Engineer: The target is an LprI family lysozyme inhibitor protein from Pseudomonas viridiflava.

Target sequence: MRKGRKNTADARLNDSYKKLIARAQRQYRSDARLGDEFKAKLKESQRAWLKLRDTNCPLEAFEIEVGQAAYLTTINNCVAGMSLERAAYLDKVLPDI

Starting minibinder: SREELLEKLKEIMKKLSDIDEKIASGKFKPSPEDIDELLKLSSEASYLGIDVMVDDGDEEKAKEFGKKIEKLKKEVDELEEKLEEREKKKQ

Modelled complex:
Amino acid sequence: MRKGRKNTADARLNDSYKKLIARAQRQYRSDARLGDEFKAKLKESQRAWLKLRDTNCPLEAFEIEVGQAAYLTTINNCVAGMSLERAAYLDKVLPDI
Amino acid sequence: SREELLEKLKEIMKKLSDIDEKIASGKFKPSPEDIDELLKLSSEASYLGIDVMVDDGDEEKAKEFGKKIEKLKKEVDELEEKLEEREKKKQ
């Protein structure tokens, strides 16, 4: 993978996450309790996904010595790929009517 | 709280500054532990970003903290690139 792919994927994930929060605020604007509950579950889900990412990507780099340049490249490519997949998922949660 | 998030940001920024100084010295030979620490700092910044985007009811303050988190992530990526380039030159 090329340099900067991780940054681009991270920006796309953050954009998807912010847009989902905005969709939830709009959908639940007349029911603050339900909106707060949705956002709490979303945060918990996103934190769990991040844990998955951070334990999975070292697994993909398992056979590479940590000090080798290929180690960070492999980690960053994995992070970018997982981030794009997560962004696509978040885009489909709570779709606009 | 906002003060707790700011203090955590300052802690992460200090650790990144320490790593950057070691790399700039030209005598730094990154160990597996140094690489793991850098990756942990990246993970911590990402967790802060998740919390900031949801927990702050003030959209303007959430944007302010969010920009700081994004800058922190870019600094980590730049340090990773510096380490990667140094390891390539040793090959």

Analyst: All structures and outcomes here are computed predictions, and none is a measurement.

Engineer: The first design makes the binder replacements Y47W and E80R. Y47 rests against the target's R47 and L50, while E80 forms a salt bridge with its K6 and a hydrogen bond with N76. What happens?

Analyst: The modelled interface deteriorates sharply, and no reliable pose emerges. Tryptophan may be too bulky, or arginine may repel the target's K6, but the two effects can't be separated. The starting design remains the current lead.

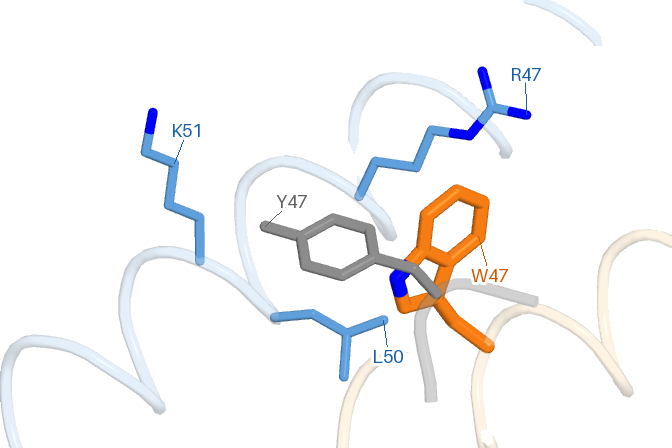
Y47W beside the target's R47, L50 and K51, with the old side chain gray, the new one orange and target residues blue. Throughout, dashed lines are the polar contacts of just the one model drawn; the description keeps to bonds found in a majority of the models.

Engineer: What about Y47P with E85K? That changes the same tyrosine, plus a glutamate with no lasting target contact.

Analyst: Computed binding falls steeply, again without a dependable pose. Position 47 lies in the binder's second helix, and proline, lacking a backbone NH, probably disrupts it. Neither replacement is kept.

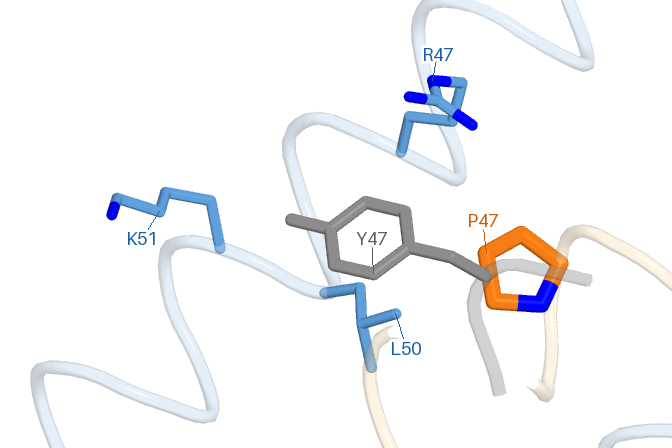
Y47P laid onto the earlier pose, near the target's R47, L50 and K51.

Engineer: Next are D51P and E81D. D51 makes a salt bridge with the target's R47, and E81, in the third helix, only grazes its K3.

Analyst: The modelled interface is far worse. The binder sits differently, with P51 against the target's P58 and D81 paired with its K43. Losing the R47 bridge while putting proline in a helix is a plausible cause.

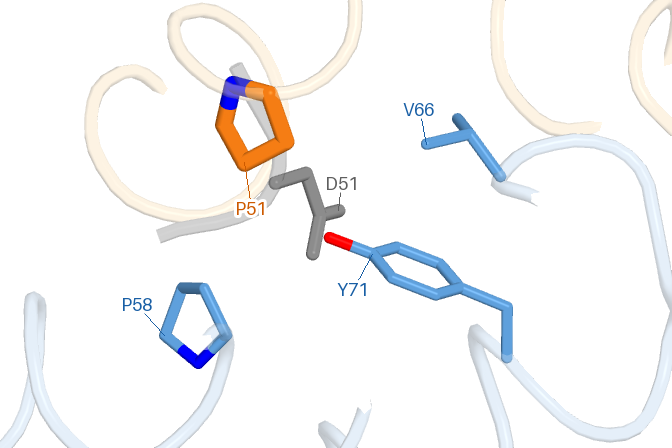
D51P with the old binder laid onto the new pose, near the target's P58, V66 and Y71.

Engineer: And I35V with D56I? I35, in the second helix, touches the target's V66, Y71 and L72. D56 is a loop residue with no regular partner.

Analyst: Computed binding goes up, and this becomes the current lead. Neither new side chain holds a steady contact, but the pose shifts. The binder's Y47 gains backbone hydrogen bonds with the target's R47 and K51, and its D77 meets K3, while its P32, S43 and S46 lose contacts. These changes don't clearly explain the gain.

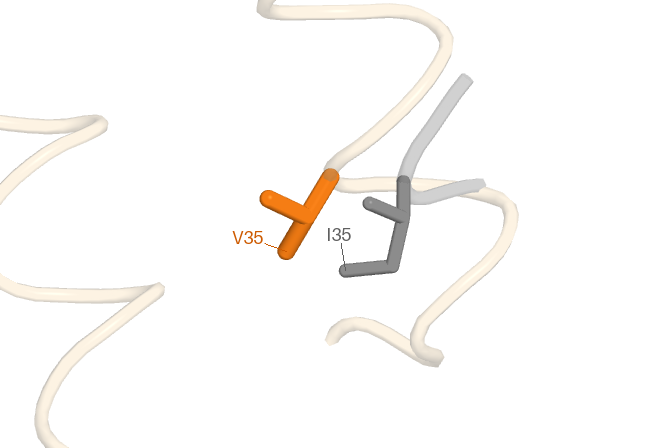
I35V with the old binder laid onto the new pose, and no target residue close enough to draw.

Engineer: On that background come Y47N and L83I. Y47 has those hydrogen bonds and lies against the target's R47 and L50. L83 has no consistent contact.

Analyst: The modelled interface improves, so both are carried forward. N47 touches only the target's L50, and I83 still has no steady partner. The binder's P32 returns to the target's V66, and V35 reaches V66 and Y71. Better seating at that end may help, though neither replacement can take the credit alone.

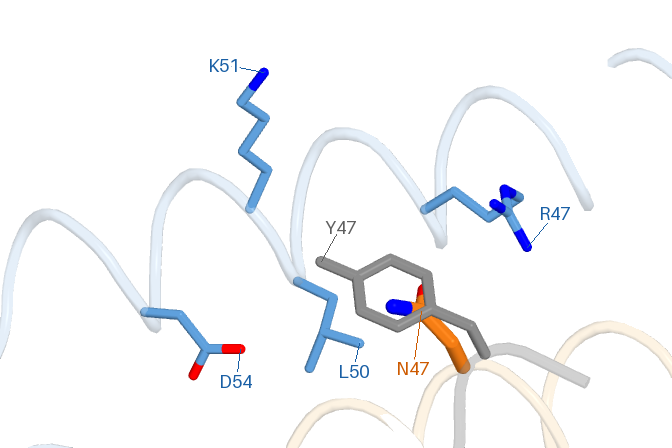
Y47N among the target's R47, L50, K51 and D54.

Engineer: How do P32A and D77T fare? P32 touches the target's V66, and D77 lies against its K3 and pairs with K6.

Analyst: Computed binding is about the same, and the current lead stands. A32 still reaches V66. T77 gives up the salt bridge but hydrogen bonds to the target's N7, and the binder's E84 bonds to T73, so gains may offset losses.

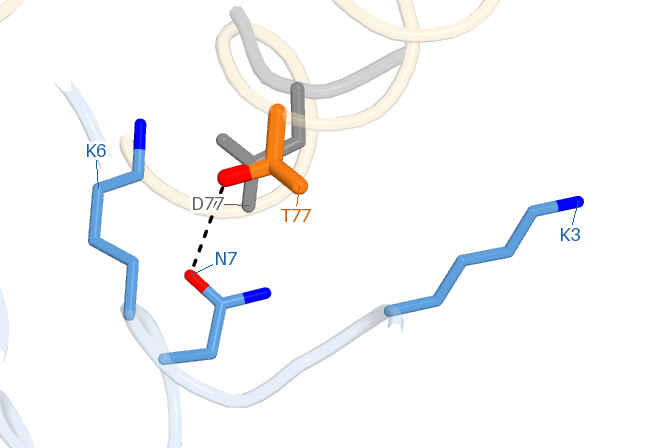
D77T near the target's K3, K6 and N7.

Engineer: Now S43E and E80D. S43 hydrogen bonds to the target's D54. In the current lead, E80 pairs with the target's K3, touches L72 and bonds to N76.

Analyst: Computed binding drops a long way, with no trustworthy pose. E43 would bring a negative charge up to D54, and the shorter D80 may fall short of its partners. Either could be responsible.

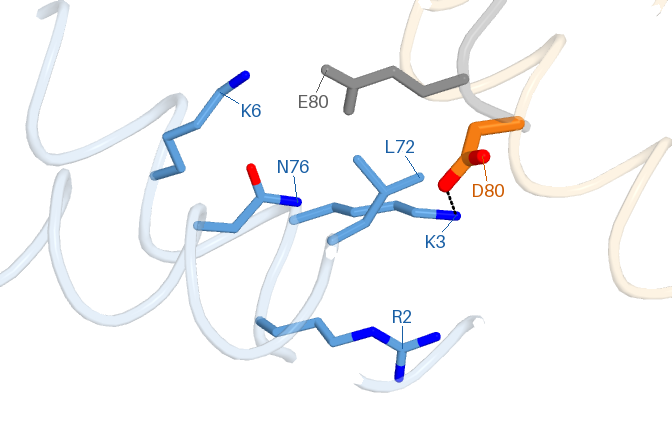
E80D with the target's R2, K3, K6, L72 and N76.

Engineer: Then I50V and E84K. I50 sits against the target's K43, Q46, R47 and L50, with a backbone hydrogen bond to Y17. E84 pairs with the target's R2 and touches L72.

Analyst: Computed binding rises, making this the current lead. V50 keeps the hydrogen bond and now also nestles against Y17, while leaving R47 and L50. K84 loses the salt bridge but lies along A69 and L72. The binder's I83 also reaches L72, and its E87 meets Q68 and A69. A snugger fit at either site could explain the gain.

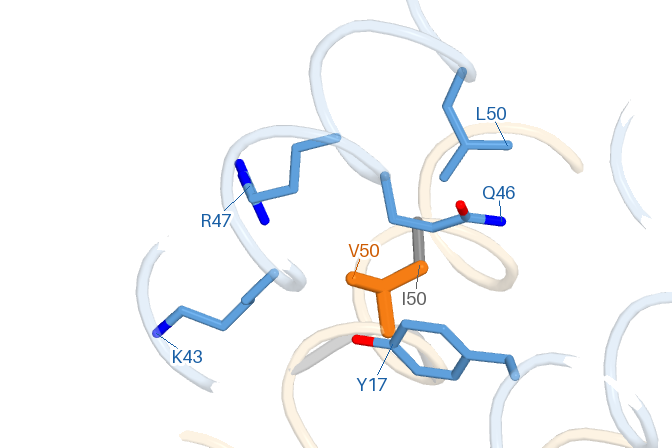
I50V among the target's Y17, K43, Q46, R47 and L50.

Engineer: What of V50E with V54Y? V50 contacts the target's Y17, K43 and Q46, and V54 leans on its K39 and K43.

Analyst: The modelled interface deteriorates severely, leaving no credible pose. Burying a charge at 50 is probably costly, and tyrosine may crowd the space at 54.

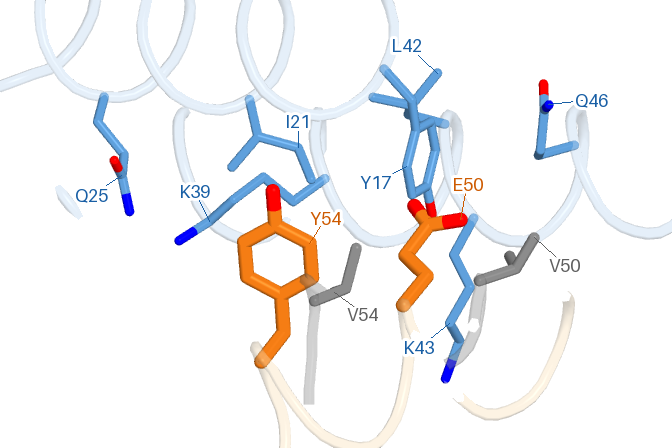
V50E and V54Y laid onto the earlier pose, near the target's Y17, I21, K39, K43 and Q46.

Engineer: Another design changes that V54 to give V54F, alongside D77Q. D77 now pairs with the target's K6 and hydrogen bonds to N7.

Analyst: Computed binding goes down. F54 spreads across the target's Y17, I21, K39, L42 and K43, but the binder's V50 loses its bond to Y17 and N47 leaves L50. Q77 keeps N7 and bonds to the R2 backbone, without the K6 bridge. The ring may gain its contacts by displacing its neighbours.

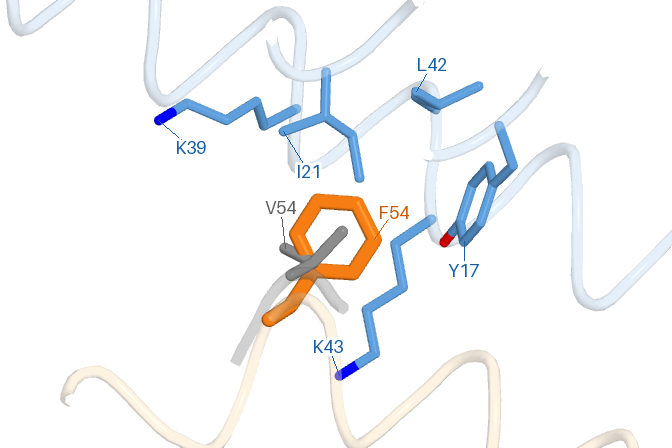
V54F against the target's Y17, I21, K39, L42 and K43.

Engineer: And N47W with K73L? N47 touches the target's L50, and K73 forms a salt bridge with its D10.

Analyst: There is a large fall in computed binding. W47 lies against the target's R47, L50 and K51, while L73 finds no stable partner. The lost bridge is a likely contributor. Both designs with tryptophan at 47 fare badly, but each carries another replacement.

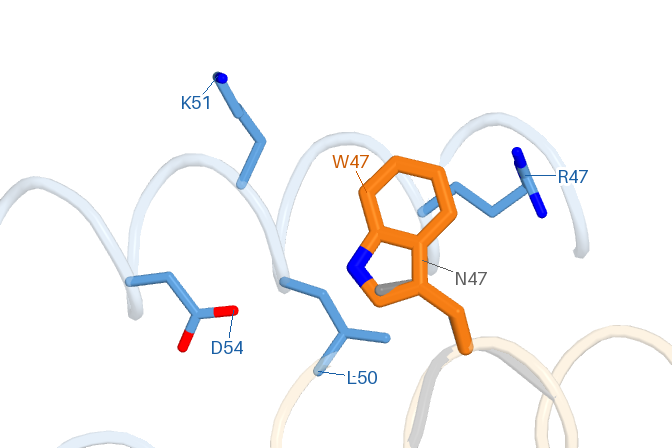
N47W near the target's R47, L50, K51 and D54.

Engineer: Next, V35T and D77L. V35 rests on the target's V66, Y71 and L72, and D77 has its links to K6 and N7.

Analyst: The modelled interface is essentially unchanged, so the current lead stays. Threonine, shaped much like valine, keeps the same partners. L77 only brushes the target, and the binder's E80 also loses its K6 bridge, although K84 bonds to the target's T73. Pairing with K6 appears dispensable here.

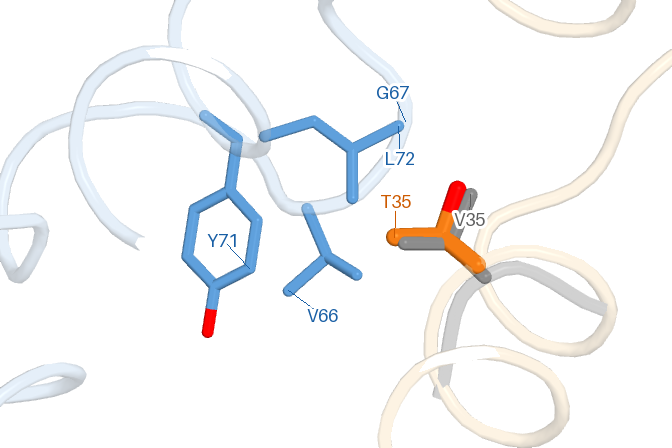
V35T beside the target's V66, G67, Y71 and L72.

Engineer: Suppose the charges swap, with E80K and K84E. E80 pairs with the target's K6, touches L72 and bonds to N76. K84 lies along A69 and L72.

Analyst: The modelled interface deteriorates. K80 retains only the N76 bond, E84 keeps the lysine's partners, and the binder's D77 loses its bond to the target's N7. A positive charge near K6 may hurt, as may undoing E84K.

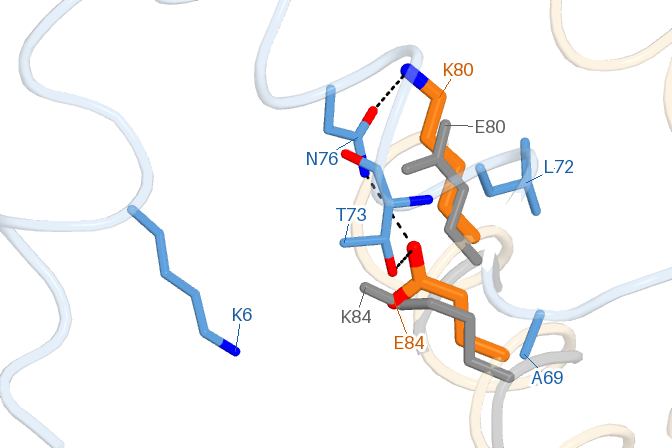
K84E and E80K with the target's K6, A69, L72, T73 and N76.

Engineer: What about D77N and E80N? Both acids pair with the target's K6, with D77 also reaching N7 and E80 reaching L72 and N76.

Analyst: Down goes computed binding. N77 hardly meets N7, while N80 keeps L72 and N76. Both K6 bridges vanish, but they also vanish with V35T and D77L at no clear cost, so that is an incomplete explanation. Removing both negative charges beside this basic patch may matter more.

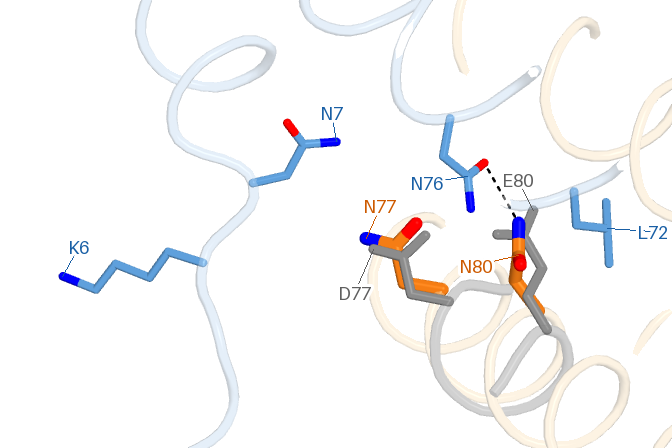
E80N and D77N near the target's K6, N7, L72 and N76.

Engineer: Now S46W and D77S. S46 sits against the target's L50, and D77 again starts with K6 and N7.

Analyst: The modelled interface deteriorates greatly. W46 contacts the target's D10, L13, N14, L50 and R53, but the binder's N47 comes off L50, and S77 only skims K3 and N7. Since other designs tolerate losing D77, I suspect the bulky ring wedges the helix away.

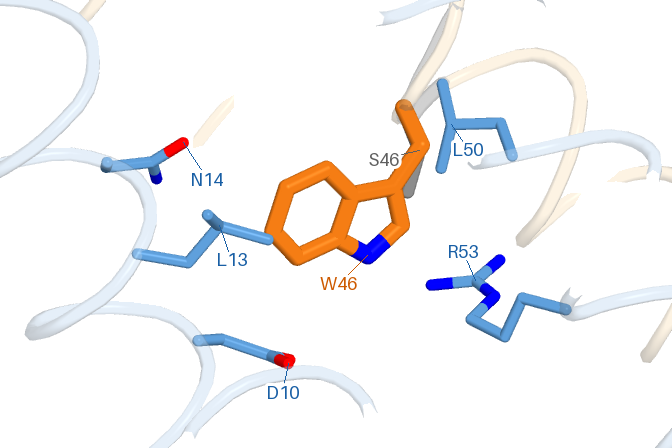
S46W among the target's D10, L13, N14, L50 and R53.

Engineer: And N47Y with E80K? N47 touches the target's L50, and E80 engages its K6, L72 and N76.

Analyst: Computed binding holds about level, and neither is adopted. Y47 again lies against the target's R47 and L50 and bonds to the R47 and K51 backbone. K80 loses the bridge but keeps L72 and N76. The replacements may offset each other, or both may be tolerated, so asparagine isn't clearly superior at 47.

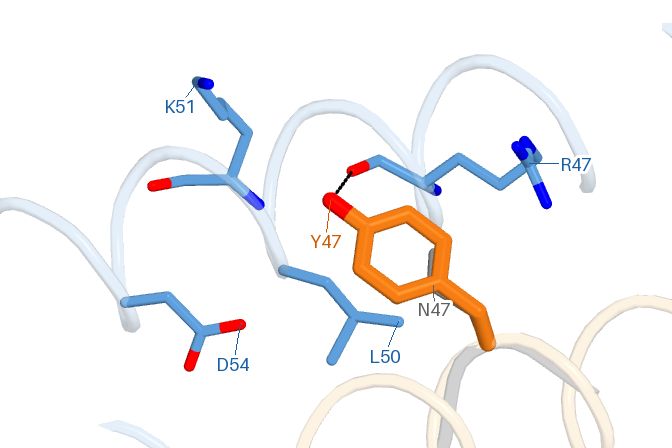
N47Y beside the target's R47, L50, K51 and D54.

Engineer: Which design is best overall?

Analyst: The one carrying I35V, Y47N, I50V, D56I, L83I and E84K. Its modelled interface is confident and far better than the starting one.

Final sequence: SREELLEKLKEIMKKLSDIDEKIASGKFKPSPEDVDELLKLSSEASNLGVDVMVDIGDEEKAKEFGKKIEKLKKEVDELEEKIKEREKKKQ

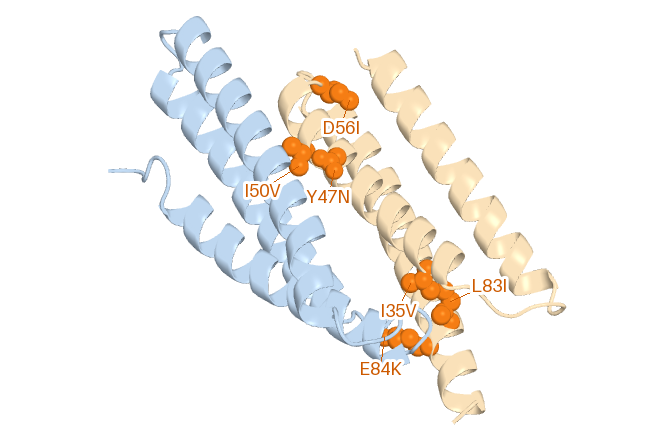
The final complex, with the target pale blue, the binder pale orange and side chains that differ from the start as orange spheres.

Engineer: What does this target want from a binder?

Analyst: The predictions favor compact side chains along the binder's second helix: valine at 50 and 54 against the target's Y17, K39, K43 and Q46, serine at 46 against L50, and serine at 43 bonding to D54. Position 47 accommodates asparagine or tyrosine. The target's V66, A69, Y71 and L72 offer a nonpolar surface for the binder's P32, V35, L39, I83 and the stem of K84, with alanine tolerated at 32 and threonine at 35.

They also favor keeping complementary charges: the binder's D51 and D55 opposite the target's R47 and K43, and its K73 opposite D10. Position 77 is more forgiving, though an acid at 77 or 80 seems worth retaining near the target's K6, and 80 should reach N76.

With the caveat that every replacement comes paired with another, the predictions argue against proline at 47 or 51, glutamate at 43 or 50, tryptophan at 46 or 47, and aromatic rings at 54, even where a larger side chain touches more of the target.